# Binder mutations on the surface of [Ribosomal protein bS18]-alanine N-acetyltransferase

The target was [Ribosomal protein bS18]-alanine N-acetyltransferase from Pseudomonadota.

Target sequence: MNFPLLHSHTVLRDMNLADVAEIVCIEQRVHASPWSSGNFTDALNSNYVCKVYEAEGEILGYVVFMFAVDEVHLLNISIVADYQRKGLGRRLLGATMEMACGYNMRRMLLEVRHSNAAALGLYRDVGFRQIGLRPGYYSAGNAREDGIVMEYLL

Starting design, an 85-residue minibinder and the first parent: SMLDEAMALVNKAAAESTGKAKEMYLKYGKKMKAEWPGLNTLKPVDAFLQAVAYDTKNLPDKDYTDIFLLFRYLLFKKKGIEVNT

The predicted pose of the binder on its target:
Amino acid sequence: MNFPLLHSHTVLRDMNLADVAEIVCIEQRVHASPWSSGNFTDALNSNYVCKVYEAEGEILGYVVFMFAVDEVHLLNISIVADYQRKGLGRRLLGATMEMACGYNMRRMLLEVRHSNAAALGLYRDVGFRQIGLRPGYYSAGNAREDGIVMEYLL
Amino acid sequence: SMLDEAMALVNKAAAESTGKAKEMYLKYGKKMKAEWPGLNTLKPVDAFLQAVAYDTKNLPDKDYTDIFLLFRYLLFKKKGIEVNT
């Protein structure tokens, strides 16, 4: 089996400063506009929830979300490149949504690139629905790309 | 200062808004300035959300979401951050 951690027990643990260097390396491989080391450090110093998705001491992914009055806003969710498209993204999203329920919030919101068909498909499959569109929200080289706003009622 | 940054973002959001949304930004800006001794140690996003939460007694909760999304967009754009989902 080429993916030995795929079926291992996973946990969501607190992200810490020691994780940031490895997380930035992952971020650079999996996002078109990766967060910097400073951006993750700033998130750790904010009133955000920053978690690492880990199996057997190895980082498989991570998530950052924040609270806005009675809403949870998902800011970053990521799976290491080598483990993508194997169901781990759905598992991490599910664990994140379950954790969000524990905060007695009304709904979870996210924004996603219009062109990110894989992510859009996943969010729709787990019960998110589009509630808005943000024209030119995302950078796309020298141009702009629309962002889709989606909600999941908690 | 963090107050100056938060107020600049609110003023920019108000300038980019019309009607009720503009009125809400102007109101939240006034609340932030009036309550600043209690908000001075907060990051701009937290200062804004405190002003919104303080006012929810007079407005439906759901009205704040679009107001906050534009504010956060402007903050993230200034910091070079995009939501990565």
């Amino acid at each position: 089996m080429n993916f030995p951690l795929l079926h291992s027990h996973t946990v969501l643990r607190d992200m810490n400063l020691a994780d940031v260097a490895e997380i930035v390396c992952i971020e650079q491989r999996v996002h078109a506009s990766p967060w910097s080391s400073g951006n993750f450090t700033d998130a750790l110093n904010s009133n955000y929830v920053c978690k690492v998705y880990e199996a057997e001491g190895e980082i498989l992914g991570y998530v950052v979300f924040m609270f806005a009055v009675d809403e949870v806003h998902l800011l970053n969710i990521s799976i290491v490149a080598d483990y993508q498209r194997k169901g781990l993204g759905r598992r991490l999203l599910g664990a994140t949504m379950e954790m969000a329920c524990g905060y007695n919030m009304r709904r979870m919101l996210l924004e996603v690139r219009h062109s990110n068909a894989a992510a859009l498909g996943l969010y729709r499959d787990v019960g998110f629905r589009q509630i808005g569109l943000r024209p030119g929200y995302y950078s796309a080289g020298n141009a702009r790309e629309d962002g889709i706003v989606m909600e999941y009622l908690l | 200062s963090m107050l100056d940054e938060a107020m600049a973002l609110v003023n920019k959001a108000a300038a980019e808004s019309t009607g009720k949304a503009k009125e809400m930004y102007l109101k939240y800006g006034k609340k932030m300035k009036a309550e600043w001794p209690g908000l001075n140690t907060l990051k701009p996003v937290d200062a804004f959300l405190q002003a919104v939460a303080y006012d929810t007694k007079n407005l439906p909760d759901k009205d704040y979401t679009d107001i906050f999304l534009l504010f956060r967009y402007l903050l993230f754009k200034k910091k070079g951050i995009e939501v990565n989902t």

Every structure and every change in binding described here was computed by a structure prediction model; none was measured.

## Helices 3 and 4 against the target's strands

The first design combined Lys43→Pro in helix 3 with Tyr64→Leu and Arg72→Gly in helix 4. In the parent, Lys43 hydrogen-bonded to target Ser46. Tyr64 packed on target Val69 and Glu71 and hydrogen-bonded to Asp70, while Arg72 paired with Glu111 and also held His73 and Leu75. Together the mutations were predicted to be strongly deleterious, and the starting design remained the parent. The model gave no reliable complex, so new contacts cannot be read. A likely contributor was the loss of Arg72's positive charge opposite Glu111.

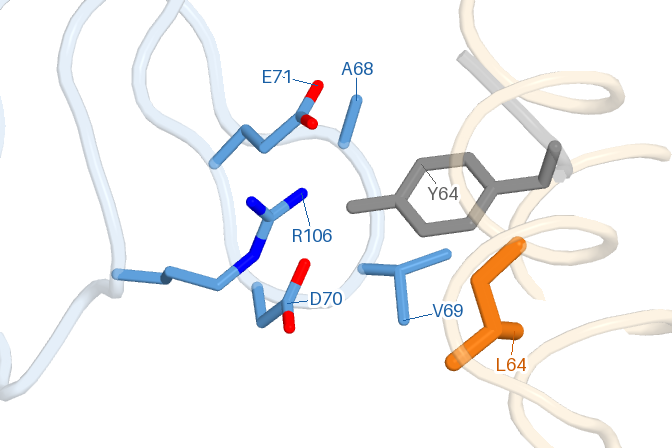
Tyr64→Leu laid onto the parent's pose, with the old side chain gray, the new one orange and target residues Ala68, Val69, Asp70, Glu71 and Arg106 blue. Dashes in these pictures mark polar contacts in a single prediction; the discussion ignores those that don't recur across predictions.

The second design changed three helix 4 residues: Thr65→Tyr, Leu69→Asp and Tyr73→Ile. Thr65 had hydrogen-bonded to target Glu71 and Arg107, Leu69 had packed on Val149, and Tyr73 had packed on Tyr137. This combination was expected to hurt binding badly. Asp69 did form a salt bridge with target Arg134, and Tyr65 packed on Arg134 and Val149, but Ile73 held nothing steadily. Arg72 also lost His73 and ended up near Arg134, a like charge. One plausible cost was replacing a greasy leucine with a charged residue beside Val149.

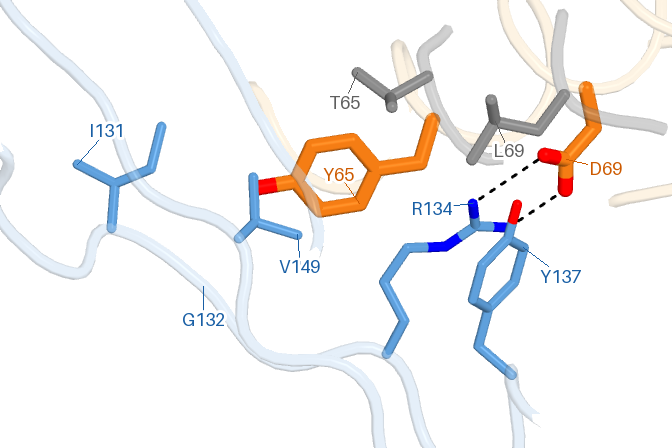
Thr65→Tyr and Leu69→Asp, with the old binder laid onto the new pose, near target Ile131, Arg134, Tyr137 and Val149.

Next came Val45→Thr in helix 3, Leu70→Pro in helix 4 and Ile81→Ala in the C-terminal tail. Val45 only grazed target Met66 and Leu70 only grazed Arg134, whereas Ile81 packed on Trp35 and Asn39. The design was predicted to be far worse than the parent. The binder settled in a different pose, in which Pro70 packed on Arg134 and Ala81 packed on Leu75, with its backbone hydrogen-bonded to Tyr138. Because the pose moved, single contacts explain little, though proline is generally poorly tolerated within a helix.

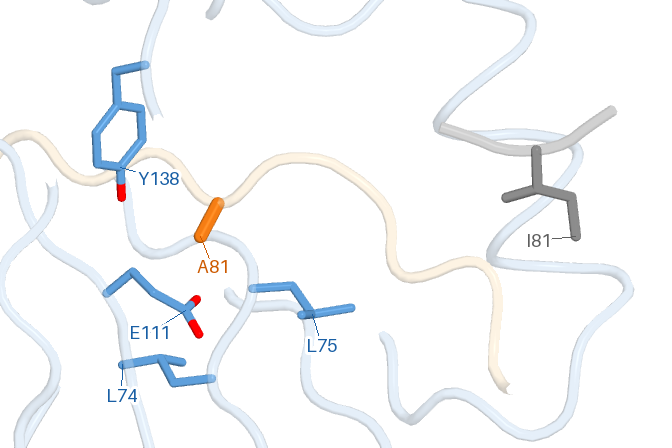
Ile81→Ala, with the old binder laid onto the new pose, near target Leu74, Leu75, Glu111 and Tyr138.

The fourth design carried Leu49→Pro in helix 3 with Leu70→Ala and Tyr73→Phe in helix 4. Leu49 packed on target Ala68, Leu70 lay lightly against Arg134, and Tyr73 covered Tyr137. Again the prediction was strongly deleterious, and no dependable complex emerged. Proline at position 49 probably disturbed helix 3, but the three mutations were not separated.

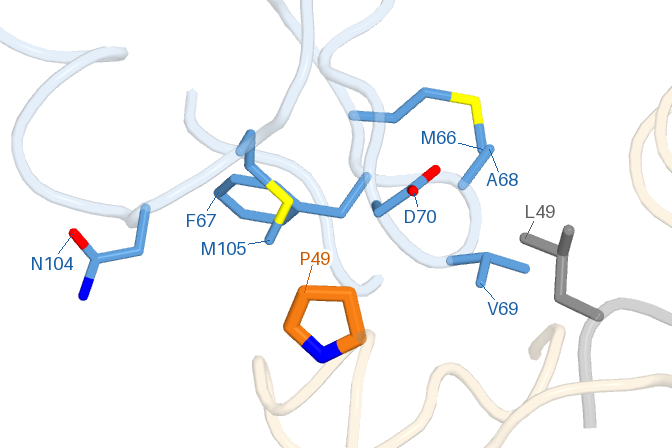
Leu49→Pro laid onto the parent's pose, near target Met66, Phe67, Ala68, Val69 and Asp70.

## The C-terminal tail around Glu82

The starting design was still the parent when Val45→Ala, Leu69→Asp and Glu82→Tyr were combined. Val45 made slight contact with target Met66, and Leu69 packed on Val149. Glu82, in the tail, did much more: it formed a salt bridge with Arg113, hydrogen-bonded to Ser33 and Ser139, packed on Tyr138 and used its backbone to bond Trp35. The design was expected to hurt binding severely, with no trustworthy placement of the new residues. Tyrosine has no negative charge to offer Arg113, which may be part of the reason.

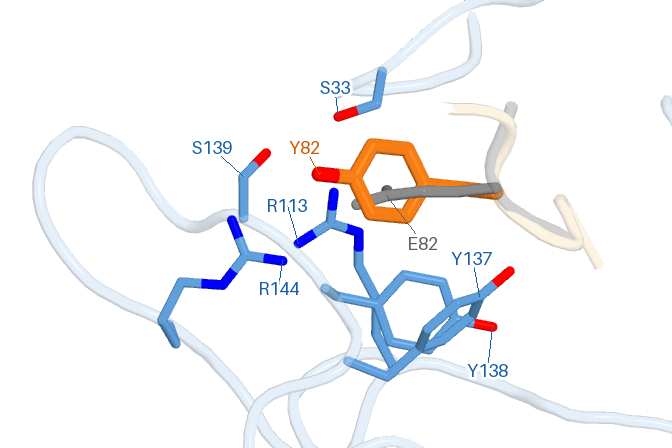
Glu82→Tyr near target Ser33, Arg113, Tyr138, Ser139 and Arg144.

Glu82→Trp was then tried with Leu49→Lys in helix 3 and Lys79→Arg near the end of helix 4. Leu49 rested on target Ala68, and Lys79 made only glancing contact with Asn39. The outcome was again predicted to be much worse, without a usable complex. Tryptophan, like tyrosine, lacks the charge that paired with Arg113, and a charged lysine seems ill suited to the nonpolar spot at Ala68.

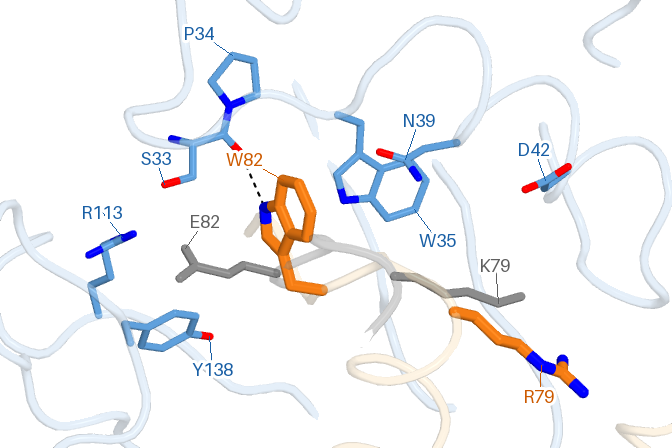
Glu82→Trp and Lys79→Arg near target Ser33, Trp35, Asn39, Asp42 and Arg113.

The seventh design left Glu82 alone and altered Tyr73→Phe, Asn84→Glu and Thr85→Met. Asn84 hydrogen-bonded to target Glu27 and to the backbone of Ser33, packed on His31, and paired backbone to backbone with Leu75 and Ile77. Thr85 packed on Leu74, Ile77 and Tyr123, with its side chain bonded to the backbone of Glu111 and its own backbone to Tyr123. The mutations were predicted to be highly deleterious. Phe73 kept its packing on Tyr137, Glu84 kept His31 and the backbone pairing, and Met85 packed on Ile77, Leu122 and Tyr123. Missing were the bonds to Glu27, Ser33 and Glu111; a glutamate near Glu27 would probably also meet repulsion.

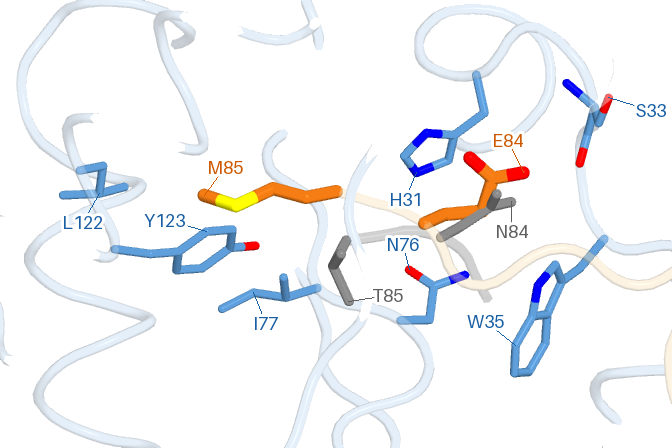
Thr85→Met and Asn84→Glu near target His31, Ser33, Ile77, Leu122 and Tyr123.

Lys43→Leu, Tyr73→Arg and Glu82→Lys followed. The parent residues held target Ser46, Tyr137 and the Arg113 site, respectively. This set, too, was expected to hurt greatly, and the model offered no firm pose. Lysine reverses the charge facing Arg113, so repulsion is a reasonable partial explanation.

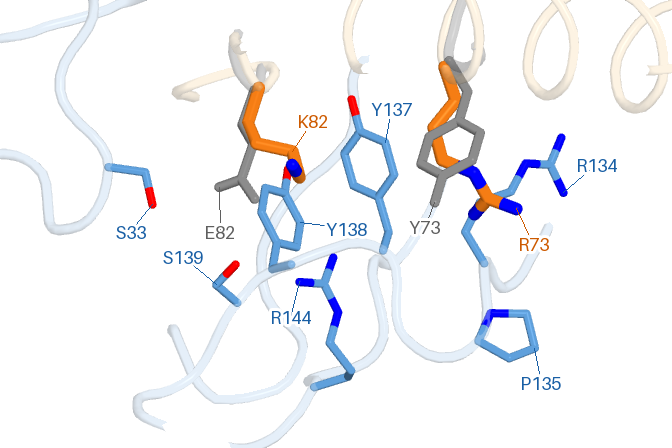
Glu82→Lys and Tyr73→Arg near target Ser33, Arg134, Tyr137, Tyr138 and Ser139.

The ninth design joined Phe68→Ala in helix 4 to Tyr73→Phe and Glu82→Met. Phe68 had packed on target Met66, Ala68 and His73. A strongly deleterious effect was predicted. Ala68 of the binder merely brushed His73, while Phe73 still covered Tyr137. Met82 packed on Tyr138 and Ser139 and kept its backbone bond to Trp35, but lost the salt bridge. Asp61 gained a salt bridge with Arg106, evidently without compensating. The small alanine probably left a nonpolar surface uncovered.

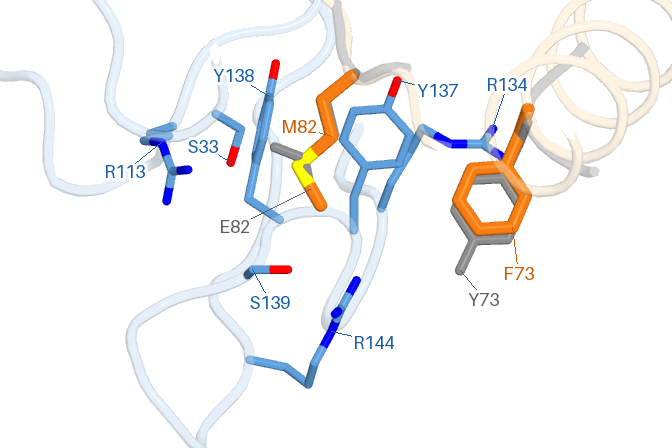
Glu82→Met and Tyr73→Phe near target Ser33, Arg113, Tyr137, Tyr138 and Ser139.

Another set paired Leu49→Glu with Lys79→Ile and Glu82→Arg, replacing the residues at target Ala68, Asn39 and Arg113. It was predicted to be far worse, and no credible complex was obtained. Arginine facing Arg113 would be expected to repel, and glutamate suits the nonpolar position 49 poorly.

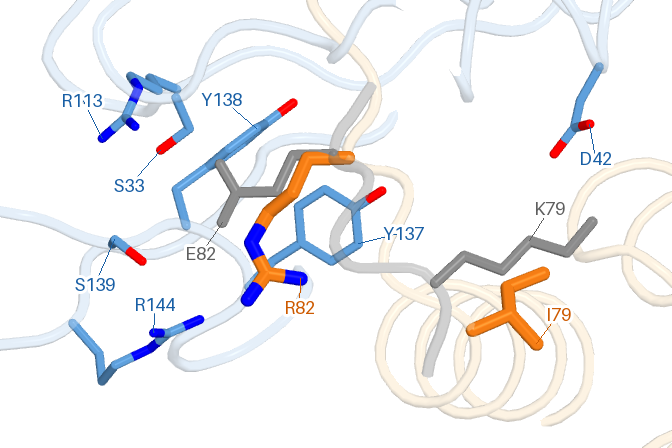
Glu82→Arg and Lys79→Ile near target Ser33, Asp42, Arg113, Tyr138 and Ser139.

## Helix 4 near Arg134 and Glu111

With the starting design still the parent, Thr56→Met in helix 3 was joined to Leu70→Tyr and Tyr73→Leu in helix 4. Thr56 barely met target Val69, Leu70 barely met Arg134, and Tyr73 packed on Tyr137. The design was predicted to be essentially neutral and was not carried forward. Met56 made light contact with Asp70, Glu71 and Arg106, Tyr70 held nothing steadily, and Leu73 still packed on Tyr137. Asp66 gained a salt bridge with Arg134 as Tyr64 lost its bond to Asp70, so gains and losses may have balanced.

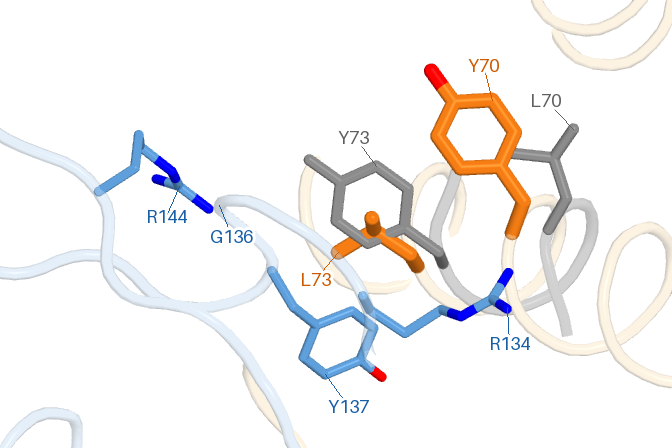
Tyr73→Leu and Leu70→Tyr near target Arg134, Gly136, Tyr137 and Arg144.

The twelfth design introduced Asp66→Glu and Arg72→His in helix 4 with Val83→Ala in the tail. Asp66 was near target Arg134, Arg72 was paired with Glu111, and Val83 packed on Leu75 and Glu111 with its backbone bonded to Tyr138. The prediction was severely deleterious. Glu66 did form a salt bridge with Arg134, but His72 packed only on Met66 and Leu75, and Ala83 kept just the backbone bond. Histidine is mostly uncharged at neutral pH, which fits the lost pairing with Glu111.

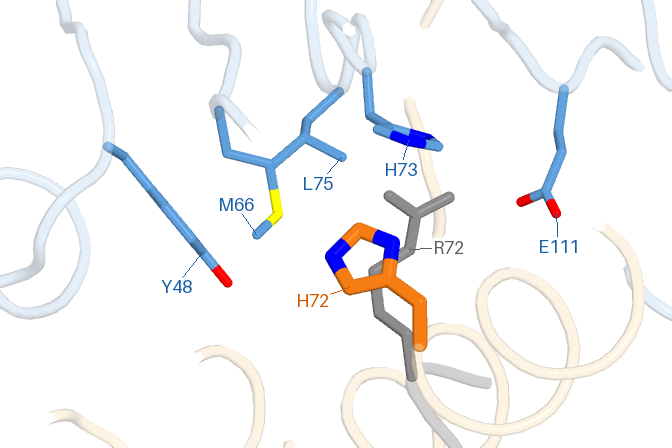
Arg72→His near target Tyr48, Met66, His73, Leu75 and Glu111.

## Helix 3 and the loop at Ser46

Three helix 3 mutations were combined next: Lys43→Gly, Gln50→Asn and Tyr54→Gln. Lys43 hydrogen-bonded to target Ser46; Gln50 and Tyr54 had no steady partner. This design was predicted to be strongly beneficial, and all three mutations passed into a new parent. Gly43 lightly touched Asp42 and Ser46, Asn50 brushed Phe67, Ala68 and Val69, and Gln54 packed on Val69. Leu42 now packed on Asp42 and Ala43, with a backbone bond to Asp42. Small glycine may have allowed this closer approach, but the gain cannot be assigned to one mutation.

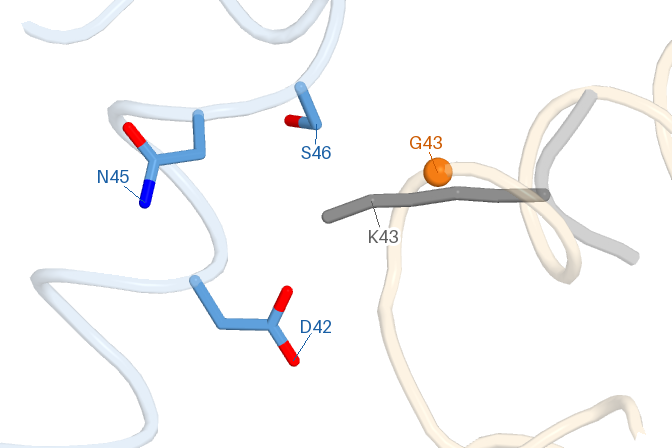
Lys43→Gly near target Asp42, Asn45 and Ser46.

From that parent, Asp46→Pro in helix 3 was combined with Arg72→Ile and Val83→Ala. Asp46 packed on target Tyr48, and the other two held the Glu111 and Leu75 region. The design was expected to be much worse. Pro46 packed on Asn47 and Tyr48, Ile72 on His73, and Ala83 on Tyr137 while keeping its backbone bond to Tyr138. Leu42 gained a backbone bond to Tyr48, but uncharged isoleucine could not replace the salt bridge to Glu111, a probable part of the loss.

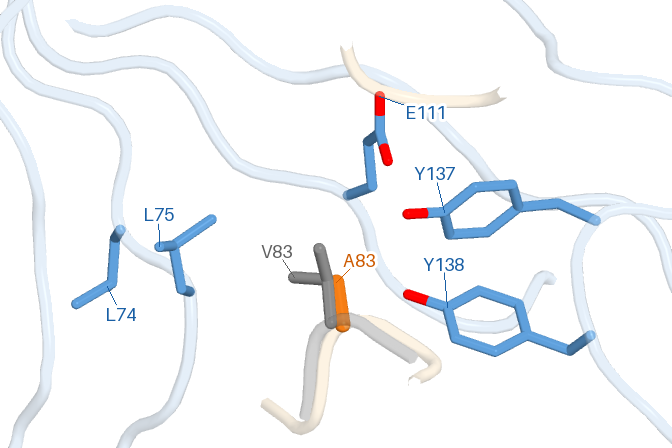
Val83→Ala near target Leu74, Leu75, Glu111, Tyr137 and Tyr138.

The same parent then received Leu42→Ile, Asp46→Lys and Glu82→Gln. Leu42 packed on target Asp42, Ala43 and Tyr48, Asp46 packed on Tyr48, and Glu82 retained its links to Arg113, Ser33 and Ser139. A large loss was predicted. Ile42 kept its neighbors and added Asn39, and Lys46 bonded to the backbones of Ser46 and Asn47. Gln82 still packed on Ser33 and Tyr138 and kept its backbone bond to Trp35, but had no salt bridge. Glutamine is close to glutamate in size, so the missing charge is the likelier problem at that position.

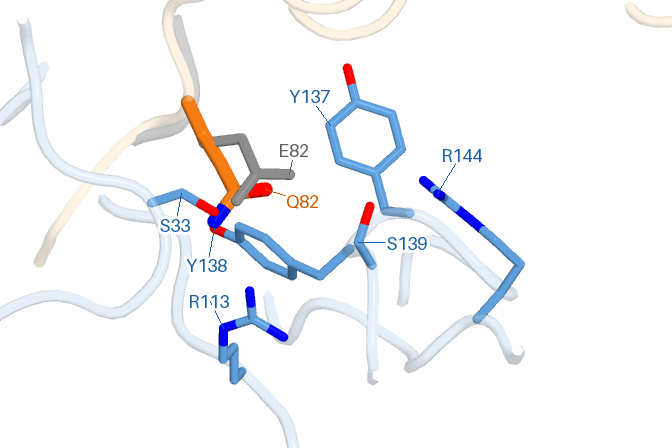
Glu82→Gln near target Ser33, Arg113, Tyr138, Ser139 and Arg144.

## Helix 4 from Asp70 to the tail

The sixteenth design placed Tyr64→Arg, Leu70→Ala and Lys79→Gln along helix 4. In this parent, Tyr64 packed on target Glu71 and hydrogen-bonded to the backbone of Ala68, Leu70 made marginal contact with Arg134, and Lys79 formed a salt bridge with Asp42. The set was predicted to be beneficial, by a clear margin, and became the parent. Arg64 formed salt bridges with Asp70 and Glu71, although it also sat near the like-charged Arg106. Ala70 remained marginal, and Gln79 bonded to Asn39 through its backbone. Leu42 and Gly43 gained backbone bonds to Tyr48 and Ser46. Arginine's charge suits the acidic pair, but its share of the gain was not isolated.

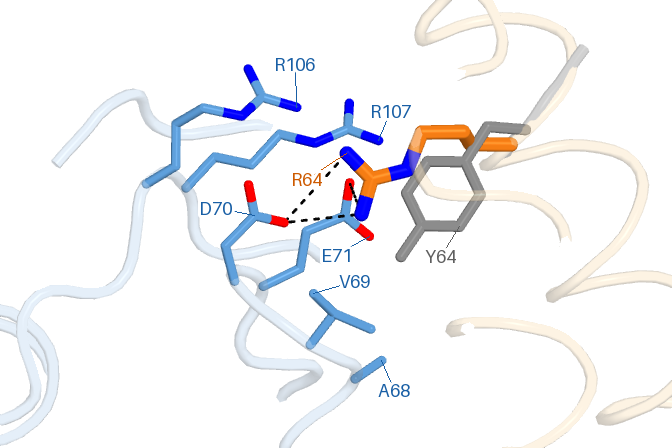
Tyr64→Arg near target Ala68, Asp70, Glu71, Arg106 and Arg107.

On this new parent, Leu42→Thr, Arg72→Asn and Asn84→Ser were tested. Leu42 packed on target Asn39, Asp42, Ala43 and Tyr48, Arg72 paired with Glu111, and Asn84 reached Glu27 and Ser33. The mutations were predicted to be deleterious, plainly though not drastically. Thr42 kept some packing but lost its backbone bonds, Asn72 barely reached Glu111, and Ser84 kept only His31 and the backbone pairing. The shorter, uncharged asparagine probably cost the salt bridge.

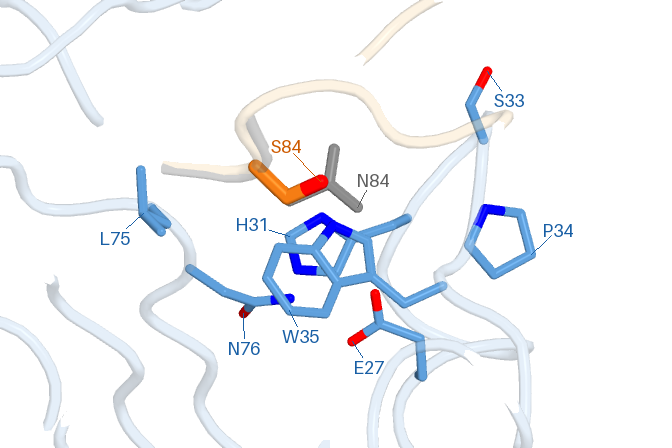
Asn84→Ser near target Glu27, His31, Ser33, Leu75 and Asn76.

Phe68→Trp, Leu69→Ala and Phe76→Tyr then altered the greasy face of helix 4. Phe68 packed on target Met66, Ala68 and His73, Leu69 on Glu111 and Val149, and Phe76 on Leu75. The design was expected to hurt, again to a moderate degree. Trp68 kept Met66 and His73, Ala69 packed on Arg134 instead, and Tyr76 only skimmed Trp35, Tyr48 and Leu75. Alanine's smaller side chain may have given up nonpolar contact at Val149.

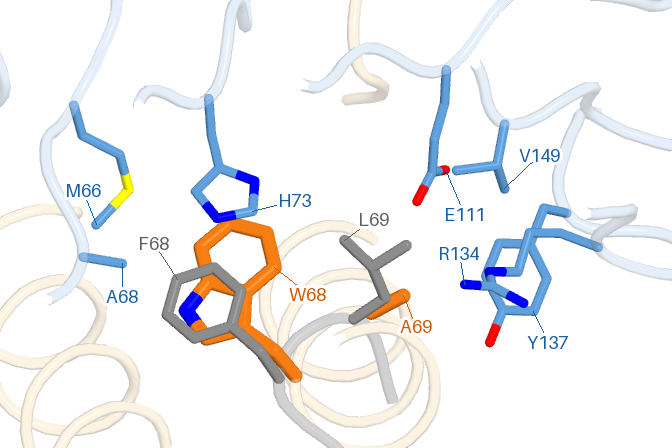
Phe68→Trp and Leu69→Ala near target Met66, His73, Glu111, Arg134 and Val149.

Phe68→Asn, Gly80→Trp and Thr85→Ser were also combined. Phe68 covered the same nonpolar patch, Gly80 hardly met target Asn39, and Thr85 packed on Leu74 and Ile77 while bonding to Glu111 and Tyr123. The prediction was strongly deleterious, with no confident placement. Polar asparagine is a poor match for Met66 and Ala68, a possible contributor.

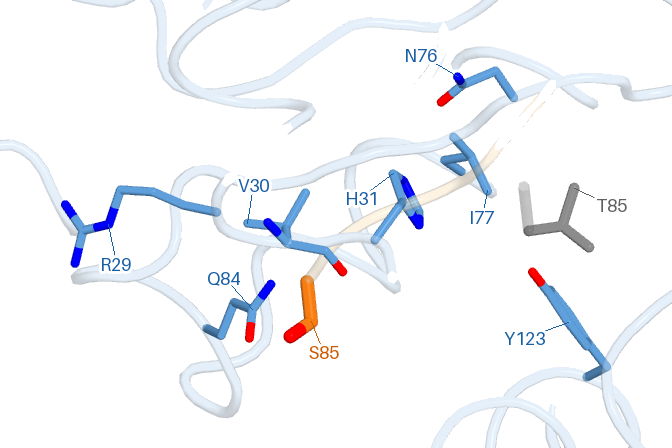
Thr85→Ser laid onto the parent's pose, near target His31, Asn76, Ile77 and Tyr123.

The best design overall was therefore the sixteenth, which differed from the start by Lys43→Gly, Gln50→Asn, Tyr54→Gln, Tyr64→Arg, Leu70→Ala and Lys79→Gln. Its binding was predicted to be far better than the starting design's.

Final design: SMLDEAMALVNKAAAESTGKAKEMYLKYGKKMKAEWPGLNTLGPVDAFLNAVAQDTKNLPDKDRTDIFLAFRYLLFKKQGIEVNT

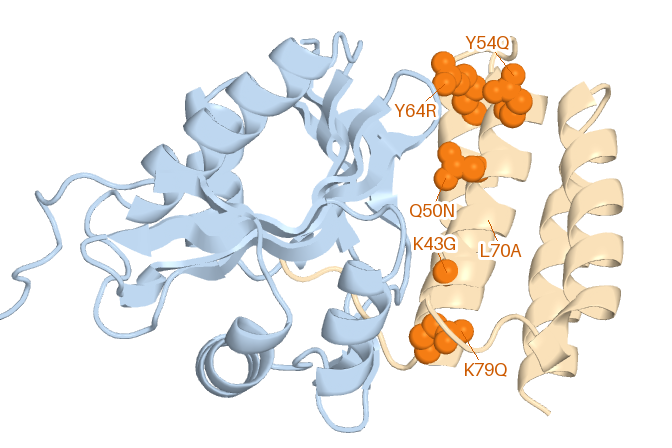
The whole final complex, with the target pale blue, the binder pale orange and the side chains that differ from the start shown as orange spheres.

## What this target wants from a binder

The predictions favor an acidic residue at position 82, facing target Arg113, Ser33 and Ser139. Aromatic, nonpolar, basic and amide replacements all appeared in strongly deleterious designs, although always with other mutations. They likewise favor a long, positively charged side chain at 72 for Glu111; glycine, histidine, isoleucine and asparagine all accompanied losses. Arginine at 64 looks suitable for Asp70 and Glu71, and the leucine tried there did not.

Helix 4 also appears to need nonpolar bulk: phenylalanine at 68 for Met66, Ala68 and His73, and leucine at 69 for Val149. Position 49 seems to prefer leucine over proline or a charged residue. Position 73 is less settled, since phenylalanine and leucine both kept contact with Tyr137, and leucine occurred in a neutral design. In the tail, the predictions favor keeping Asn84 and Thr85, whose side chains and backbones both bond to the target.

At 43, small glycine fared better than proline or leucine, in different combinations. Position 70 tolerated alanine in the final design, though another design with alanine there fared badly. Prolines within helices 3 and 4 are best avoided, as are a lost or reversed charge at 82 and polar or undersized residues at 68. Because mutations always came in threes, these remain computed tendencies, and single changes would be needed to confirm each one.